The target was a VOC family protein from Cupriavidus.

Target sequence: MFYGVLHSVFKITLSGGKMFKQTSMRFTHLGIYVRDLRTMVEFYTREFGLLVTDEGIGSTGPRGAFLTGDPAEHHQLVFVEGRDETSKPTTNQISFLIEDLAALRTYAKHCVEDGIPVLLTKNHGNAWSIYIKDPDGNTVEVYCHSPWYIPQPCGKPLDLSASESEILEQTEVLVRATPGWMTREEWLLSMKERLK

Starting nanobody, numbered sequentially along the chain: QVQLVESGGGLVQAGGSLRLSCAASGSSFPINQLGWYRQAPGKQREVVATSFLGGFTYYADSVKGRFTISRDNDKNTVDLQMNNLKPEDTADYYCRAVIYDDSGRRYNYWGQGTQVTVSS

Backbone model:
Amino acid sequence: MFYGVLHSVFKITLSGGKMFKQTSMRFTHLGIYVRDLRTMVEFYTREFGLLVTDEGIGSTGPRGAFLTGDPAEHHQLVFVEGRDETSKPTTNQISFLIEDLAALRTYAKHCVEDGIPVLLTKNHGNAWSIYIKDPDGNTVEVYCHSPWYIPQPCGKPLDLSASESEILEQTEVLVRATPGWMTREEWLLSMKERLK
Amino acid sequence: QVQLVESGGGLVQAGGSLRLSCAASGSSFPINQLGWYRQAPGKQREVVATSFLGGFTYYADSVKGRFTISRDNDKNTVDLQMNNLKPEDTADYYCRAVIYDDSGRRYNYWGQGTQVTVSS
């Protein structure tokens, strides 16, 4: 079986010349429609530490706000009023990286104390995640990386009230039982080569 | 108007057990969190255990393995089975409900509390 062999199957032999798919593009931000701009801005600034960089109304447009947690980007997230009251969210989830497992466990306690609506917590093997709802009912993930990689999808039960050592031990058992596992360091190295 | 009524508190010897119950009434919306906090004299109120609407639970480190929370969504009740009680568990125990309305506004409701005293 050819783990990582997709390089040979999907490897495009593009050499010199001007090709659009050789352009280095990076995802930087997205915008979503919201029902109540003030409520959504308050939630995302409070919960995720985002800064509102600008806000305003175009001469004929709806109100909007620009939010970031990255000083290099004026915004990572844009909220624009006008979400249809009856429509389902078109965004499956929005995700925020938190520093480490200790911080994630602290955030779980915060969700309990502050009444944040937690949907579920998952052990992905690659990451540990808590899923919450924002005021508009969108799913928001707060996650951190584990020391490992395993093939995805994977989602096992996670108890964030357990100790860090217990969570690490349970994750290692899951990982070592999953064919194709590696350390996160090995995974990152392989991804640097594949994205070149 | 949401009301929370606790019951089951009392005096128990160390090593004993108690079961607390909280009944919630009057909510027009699903209760997202339904759980238990406690406050010992001179201390701040702290979480003991809570149950989320989706069935996920959270326990404080000090009670994990000894306390079990269970929730009945049909009756809007939450129970706390407290085993192997210690004098340090002596406190007023409060039921808490967290509710979101359809505008996303958060509401917190507290019961009046039930006293648990664990004698040594």

Nothing was measured at the bench; all structures and effects on binding were computed predictions.

The first variant made the edit Y58R in CDR2, where the tyrosine rested against target A108, K109, V112 and S161. The edit was predicted to hurt binding badly relative to the starting design, which remained the baseline. No reliable bound arrangement emerged. Arginine probably fitted poorly because it replaced an aromatic packing surface with a positive charge beside target K109.

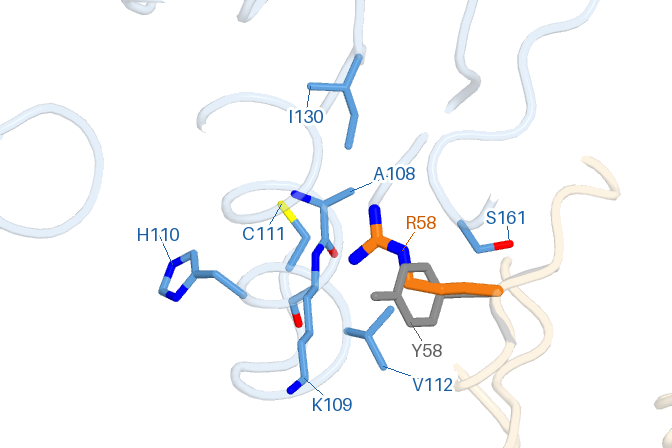
Y58R overlaid on the earlier pose near target A108, K109, V112 and S161, with the old side chain gray, the new one orange and target residues blue. Dashes in these pictures mark polar contacts in a single prediction; the discussion ignores those that don't recur across predictions.

Q33A shortened a CDR1 glutamine that hydrogen-bonded to the backbone of target C111 and I116 and touched V112. In this variant, predicted recognition of the target was poorer, and the edit was dropped. The binder could not be placed with confidence. Alanine has no polar side chain, so the likely cost was losing those hydrogen bonds with nothing to replace them.

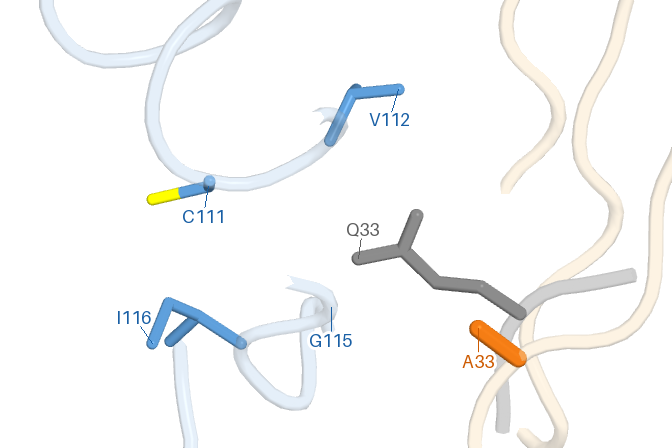
Q33A beside target C111, V112, G115 and I116.

N32R+R96H changed a CDR1 asparagine lying against target P117 and a CDR3 arginine that hydrogen-bonded to the backbone of target V112 and E113. The modelled association was far weaker than the baseline's, and neither edit was kept. The pose was uncertain. Histidine may have been too short to reach the backbone, or the new arginine unwelcome near target K133; the pair did not separate these possibilities.

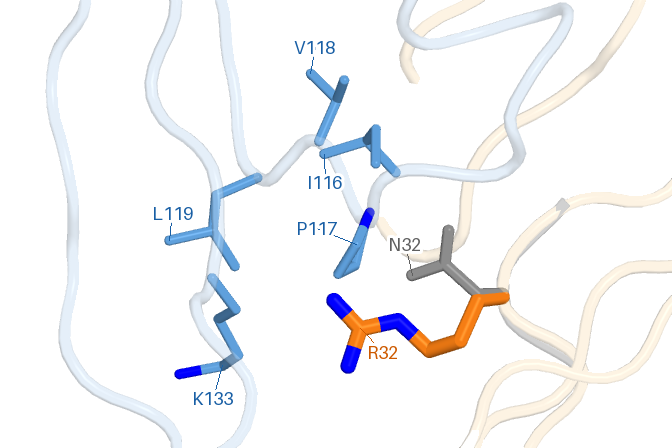
N32R overlaid on the earlier pose near target P117, V118 and K133.

Q33A+R105T removed the glutamine's bonds to target C111 and I116 and replaced a CDR3 arginine that had no lasting target contact. Against the baseline, predicted binding came out worse, and the pair was set aside. There was again no dependable pose. The result resembled Q33A alone, suggesting that the threonine did not make up for the missing bonds.

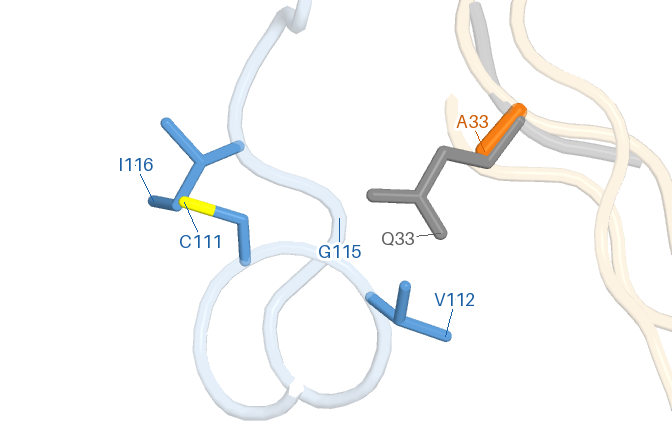
Q33A with target C111, V112, G115 and I116.

Q33L+F56R put leucine in place of that same backbone-binding glutamine and changed a CDR2 phenylalanine that lay on target L119 and L120. With these edits, the binder was expected to bind far worse, so the baseline stood. Its position on the target was unresolved. Leucine cannot form the glutamine's hydrogen bonds, and arginine is a poor partner for a hydrophobic strand, so either edit could have been responsible.

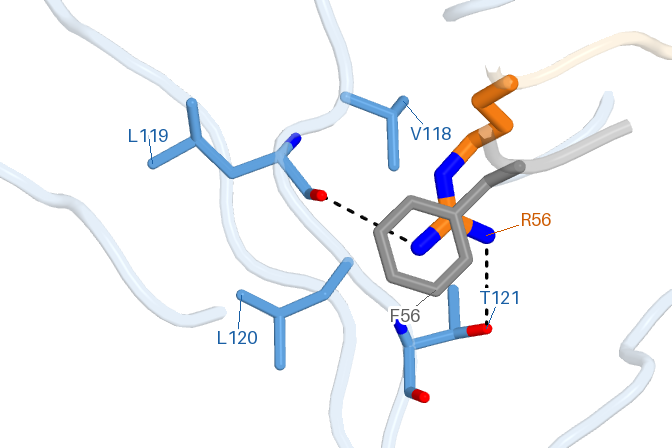
F56R beside target V118, L119, L120 and T121.

Q33V+F52L altered two binder residues touching target V112: the glutamine, and a CDR2 phenylalanine that also reached target V118. The pair was predicted to hurt binding severely and was discarded. No trustworthy contacts could be read. The smaller side chains plausibly gave up both hydrogen bonding and coverage of the target's valines.

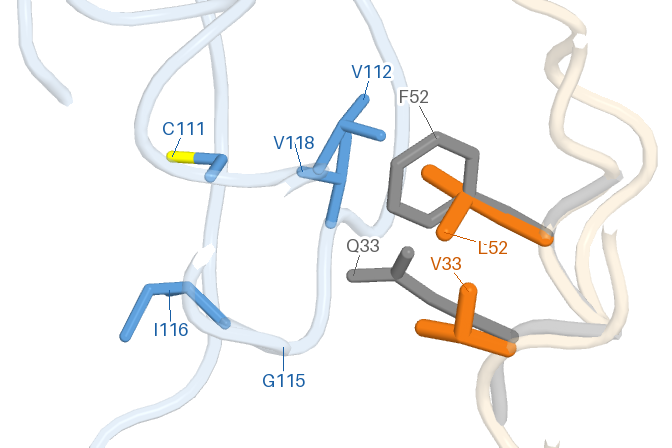
Q33V+F52L overlaid on the earlier pose near target C111, V112, I116 and V118.

N32E placed an acid where the CDR1 asparagine had touched target P117. Predicted recognition was far better, and this variant became the baseline. The glutamate still lay against P117, while binder Q33 gained a hydrogen bond to the backbone of target V112 and framework V47 met target K109. These small changes did not fully explain so large a gain. A negative charge may have suited the surroundings of target K133, consistent with the poor showing of N32R+R96H, but no salt bridge appeared.

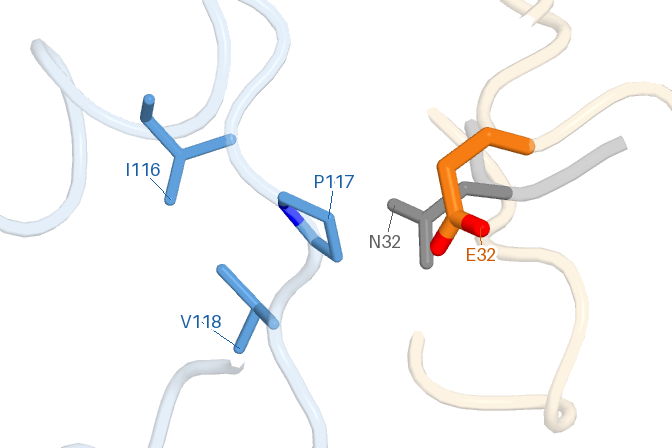
N32E beside target I116, P117 and V118.

G104F+R106K edited CDR3. The glycine had made no stable contact; the arginine had formed a salt bridge and a backbone hydrogen bond with target D114 and touched G115, but sat near the like-charged target R46. The modelled association was stronger than the baseline's, and both edits were carried forward. Binder F104 settled against target F43, P117, D134 and P135, while K106 kept both bonds to D114 without the close approach to R46. Binder D61 also gained a salt bridge to target R105, and binder V47 left target K109. New hydrophobic burial and reduced repulsion were both plausible causes, though neither edit was tested alone.

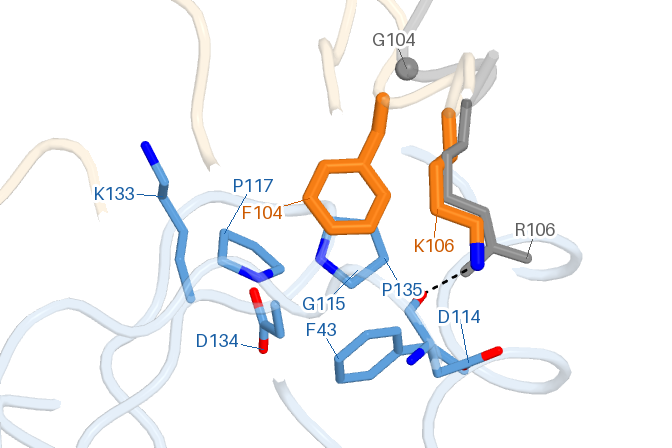
G104F+R106K with target F43, D114, G115, P117, D134 and P135.

F56Y+Y100W exchanged two aromatics. Binder F56 now lay on target V118 and T121, and Y100 in CDR3 touched target P117 and hydrogen-bonded to the backbone of G115. Against the baseline, predicted binding came out about equivalent, and the edits were not adopted. The tryptophan kept both interactions and also leaned on G115, while the new tyrosine retained only T121. Both sites appeared to tolerate another aromatic ring, although opposing effects could have cancelled.

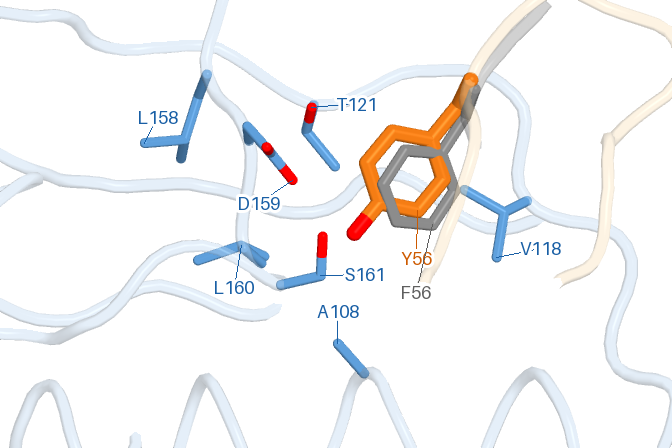
F56Y near target V118, T121, D159 and S161.

F52L+R96T replaced the ring covering target V112 and V118 and the arginine bonded to the backbone of target V112 and E113. With this pair, the binder was expected to bind far worse, and the baseline was retained. Leucine touched only V118, and threonine made no persistent contact. Binder Q33 also lost its bond to target I116, while binder V47 and Y58 lost target V112 and A108, respectively. The shorter side chains seemed to loosen the whole grip on the end of the target helix.

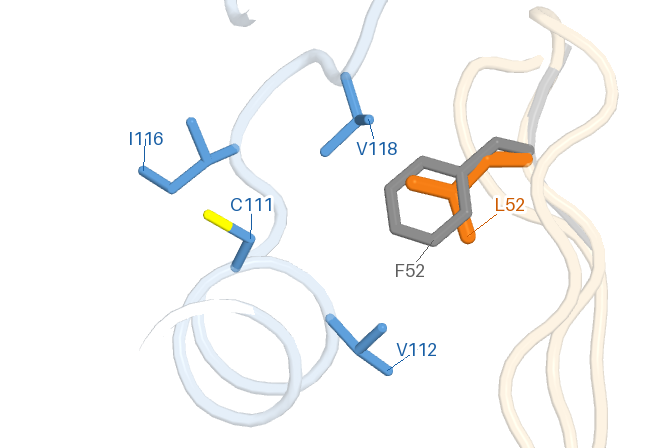
F52L beside target C111, V112, I116 and V118.

Q33F+T57G changed the glutamine, by now bonded to the backbone of target C111, V112 and I116, and a CDR2 threonine that only grazed target D159 and S161. The edits were predicted to hurt binding greatly and were dropped. Phenylalanine kept the glutamine's packing against target V112 and G115 but none of its hydrogen bonds, and glycine made no lasting contact. Binder F52 gained target P117, but binder V47 lost V112, and binder Y58 lost A108 and K109. A bulky ring may have displaced its neighbours from the helix, and glycine may have made CDR2 more flexible.

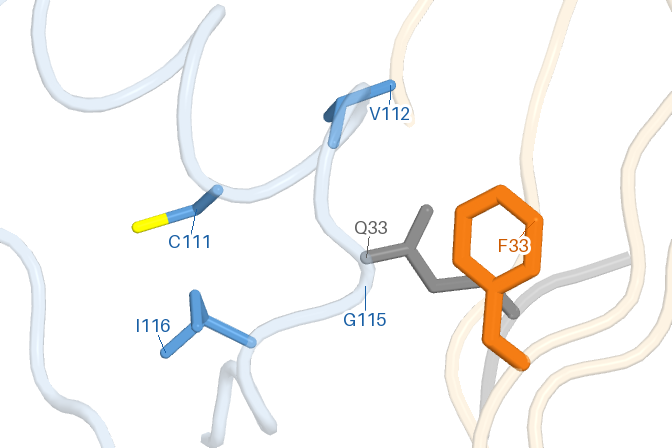
Q33F beside target C111, V112, G115 and I116.

Q33Y+R96A replaced both binder side chains that hydrogen-bonded to the target backbone from C111 to E113. Predicted recognition was far poorer, and the baseline did not change. No convincing complex formed. A helix end exposes carbonyl groups that accept hydrogen bonds, and removing both original donors probably left them without well-placed partners.

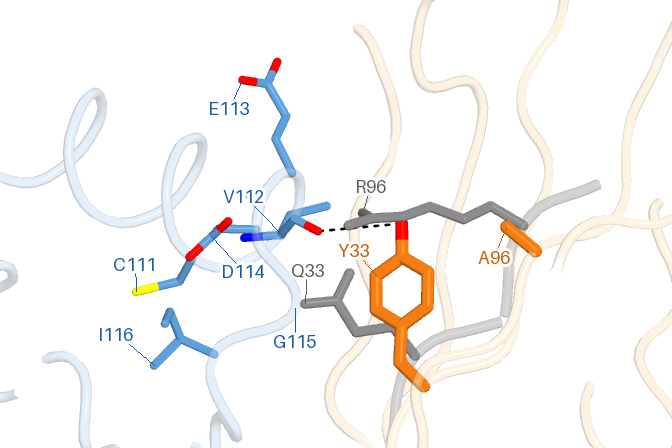
Q33Y+R96A with target C111 through I116.

K106N changed only the CDR3 lysine, which formed a salt bridge with target D114, bonded to its backbone and touched G115. The modelled association was far weaker than the baseline's, so lysine stayed. Asparagine preserved the backbone hydrogen bond but lost the salt bridge and the G115 contact, and binder E32 came away from target P117. Since arginine and lysine had both paired with D114, a long, positively charged side chain seemed to be what mattered here.

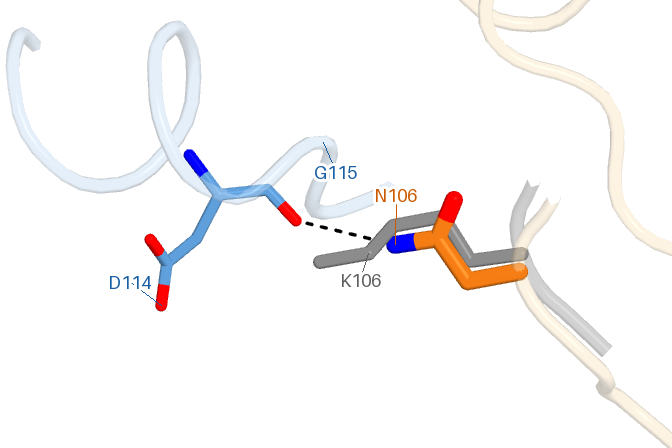
K106N beside target D114 and G115.

Q33S+Y100K shortened the glutamine bonded to target C111, V112 and I116 and replaced the tyrosine that engaged target G115 and P117. Against the baseline, predicted binding came out far worse, and the pair was discarded. The binder's placement was too uncertain to assign contacts. Serine probably lacked the glutamine's reach, and lysine lacked the flat face that tyrosine or tryptophan could lay on the proline, but their shares of the loss were unknown.

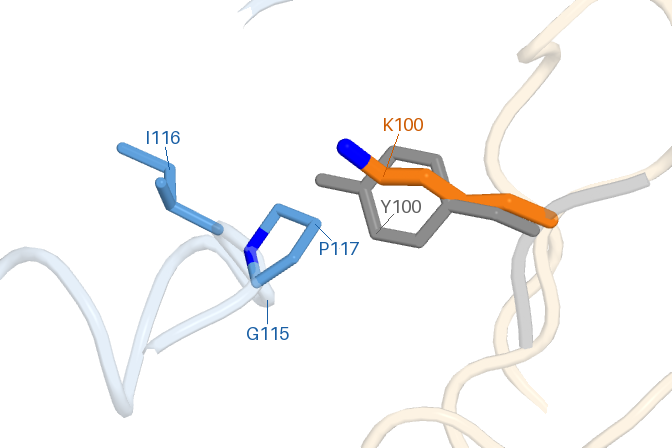
Y100K beside target G115, I116 and P117.

Q33A+G54S removed the same glutamine bonds and added a side chain to a CDR2 glycine that only brushed target L119. With these edits, the binder was expected to bind better, and both were kept. Binder S54 hydrogen-bonded to the backbone of target V118 and L119 and rested against L119. Alanine made no steady contact, binder V47 and T50 lost target V112, and binder Y58 lost target A108. Because Q33A had hurt earlier, the serine's bonds plausibly compensated for the glutamine's. However, G54S was never tested alone, and the edits adopted since could also have made the glutamine dispensable.

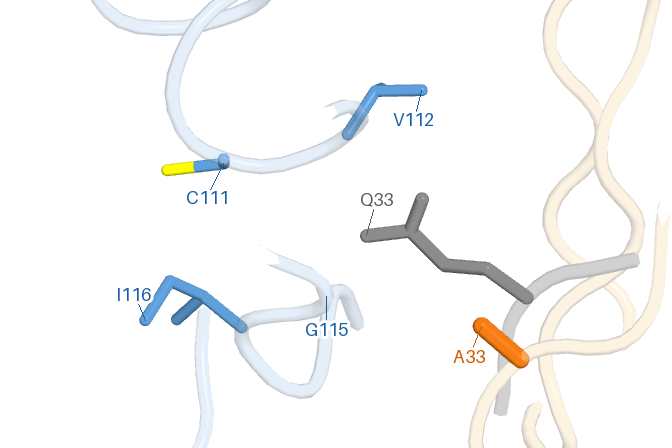
Q33A near target C111, V112, G115 and I116.

That variant was the best overall. It carried N32E+Q33A+G54S+G104F+R106K, had a confidently modelled interface and was predicted to bind far better than the starting nanobody.

Final sequence: QVQLVESGGGLVQAGGSLRLSCAASGSSFPIEALGWYRQAPGKQREVVATSFLSGFTYYADSVKGRFTISRDNDKNTVDLQMNNLKPEDTADYYCRAVIYDDSFRKYNYWGQGTQVTVSS

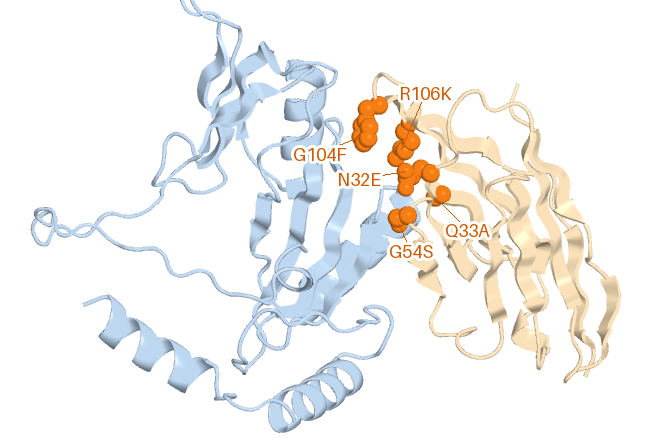
The whole final complex, with the target pale blue, the binder pale orange and side chains that differ from the start as orange spheres.

The predictions favored a binder that covered the target's helix end and the following loop and strand, from V112 to T121, with aromatic rings. Binder F52 and Y58 lay on target V112, an aromatic at 56 lay on the strand, and another at 100 met target P117. Binder F104, adopted together with K106, extended this surface to target F43 and P135.

Among polar residues, the predictions favored glutamate at binder position 32, arginine at 96 to reach the target backbone at E113, and a long positive side chain at 106 for target D114. The unedited framework K64 paired with target D159. They also favored a hydrogen-bonding side chain against the target backbone at either binder Q33 or S54, with alanine at 33 succeeding only in the later design containing S54. They disfavored arginine at 58 and asparagine at 106. On the weaker evidence of paired edits, they also disfavored bulky replacements at 33, shorter side chains at 52 or 96, and positive charges at 32, 56 or 100.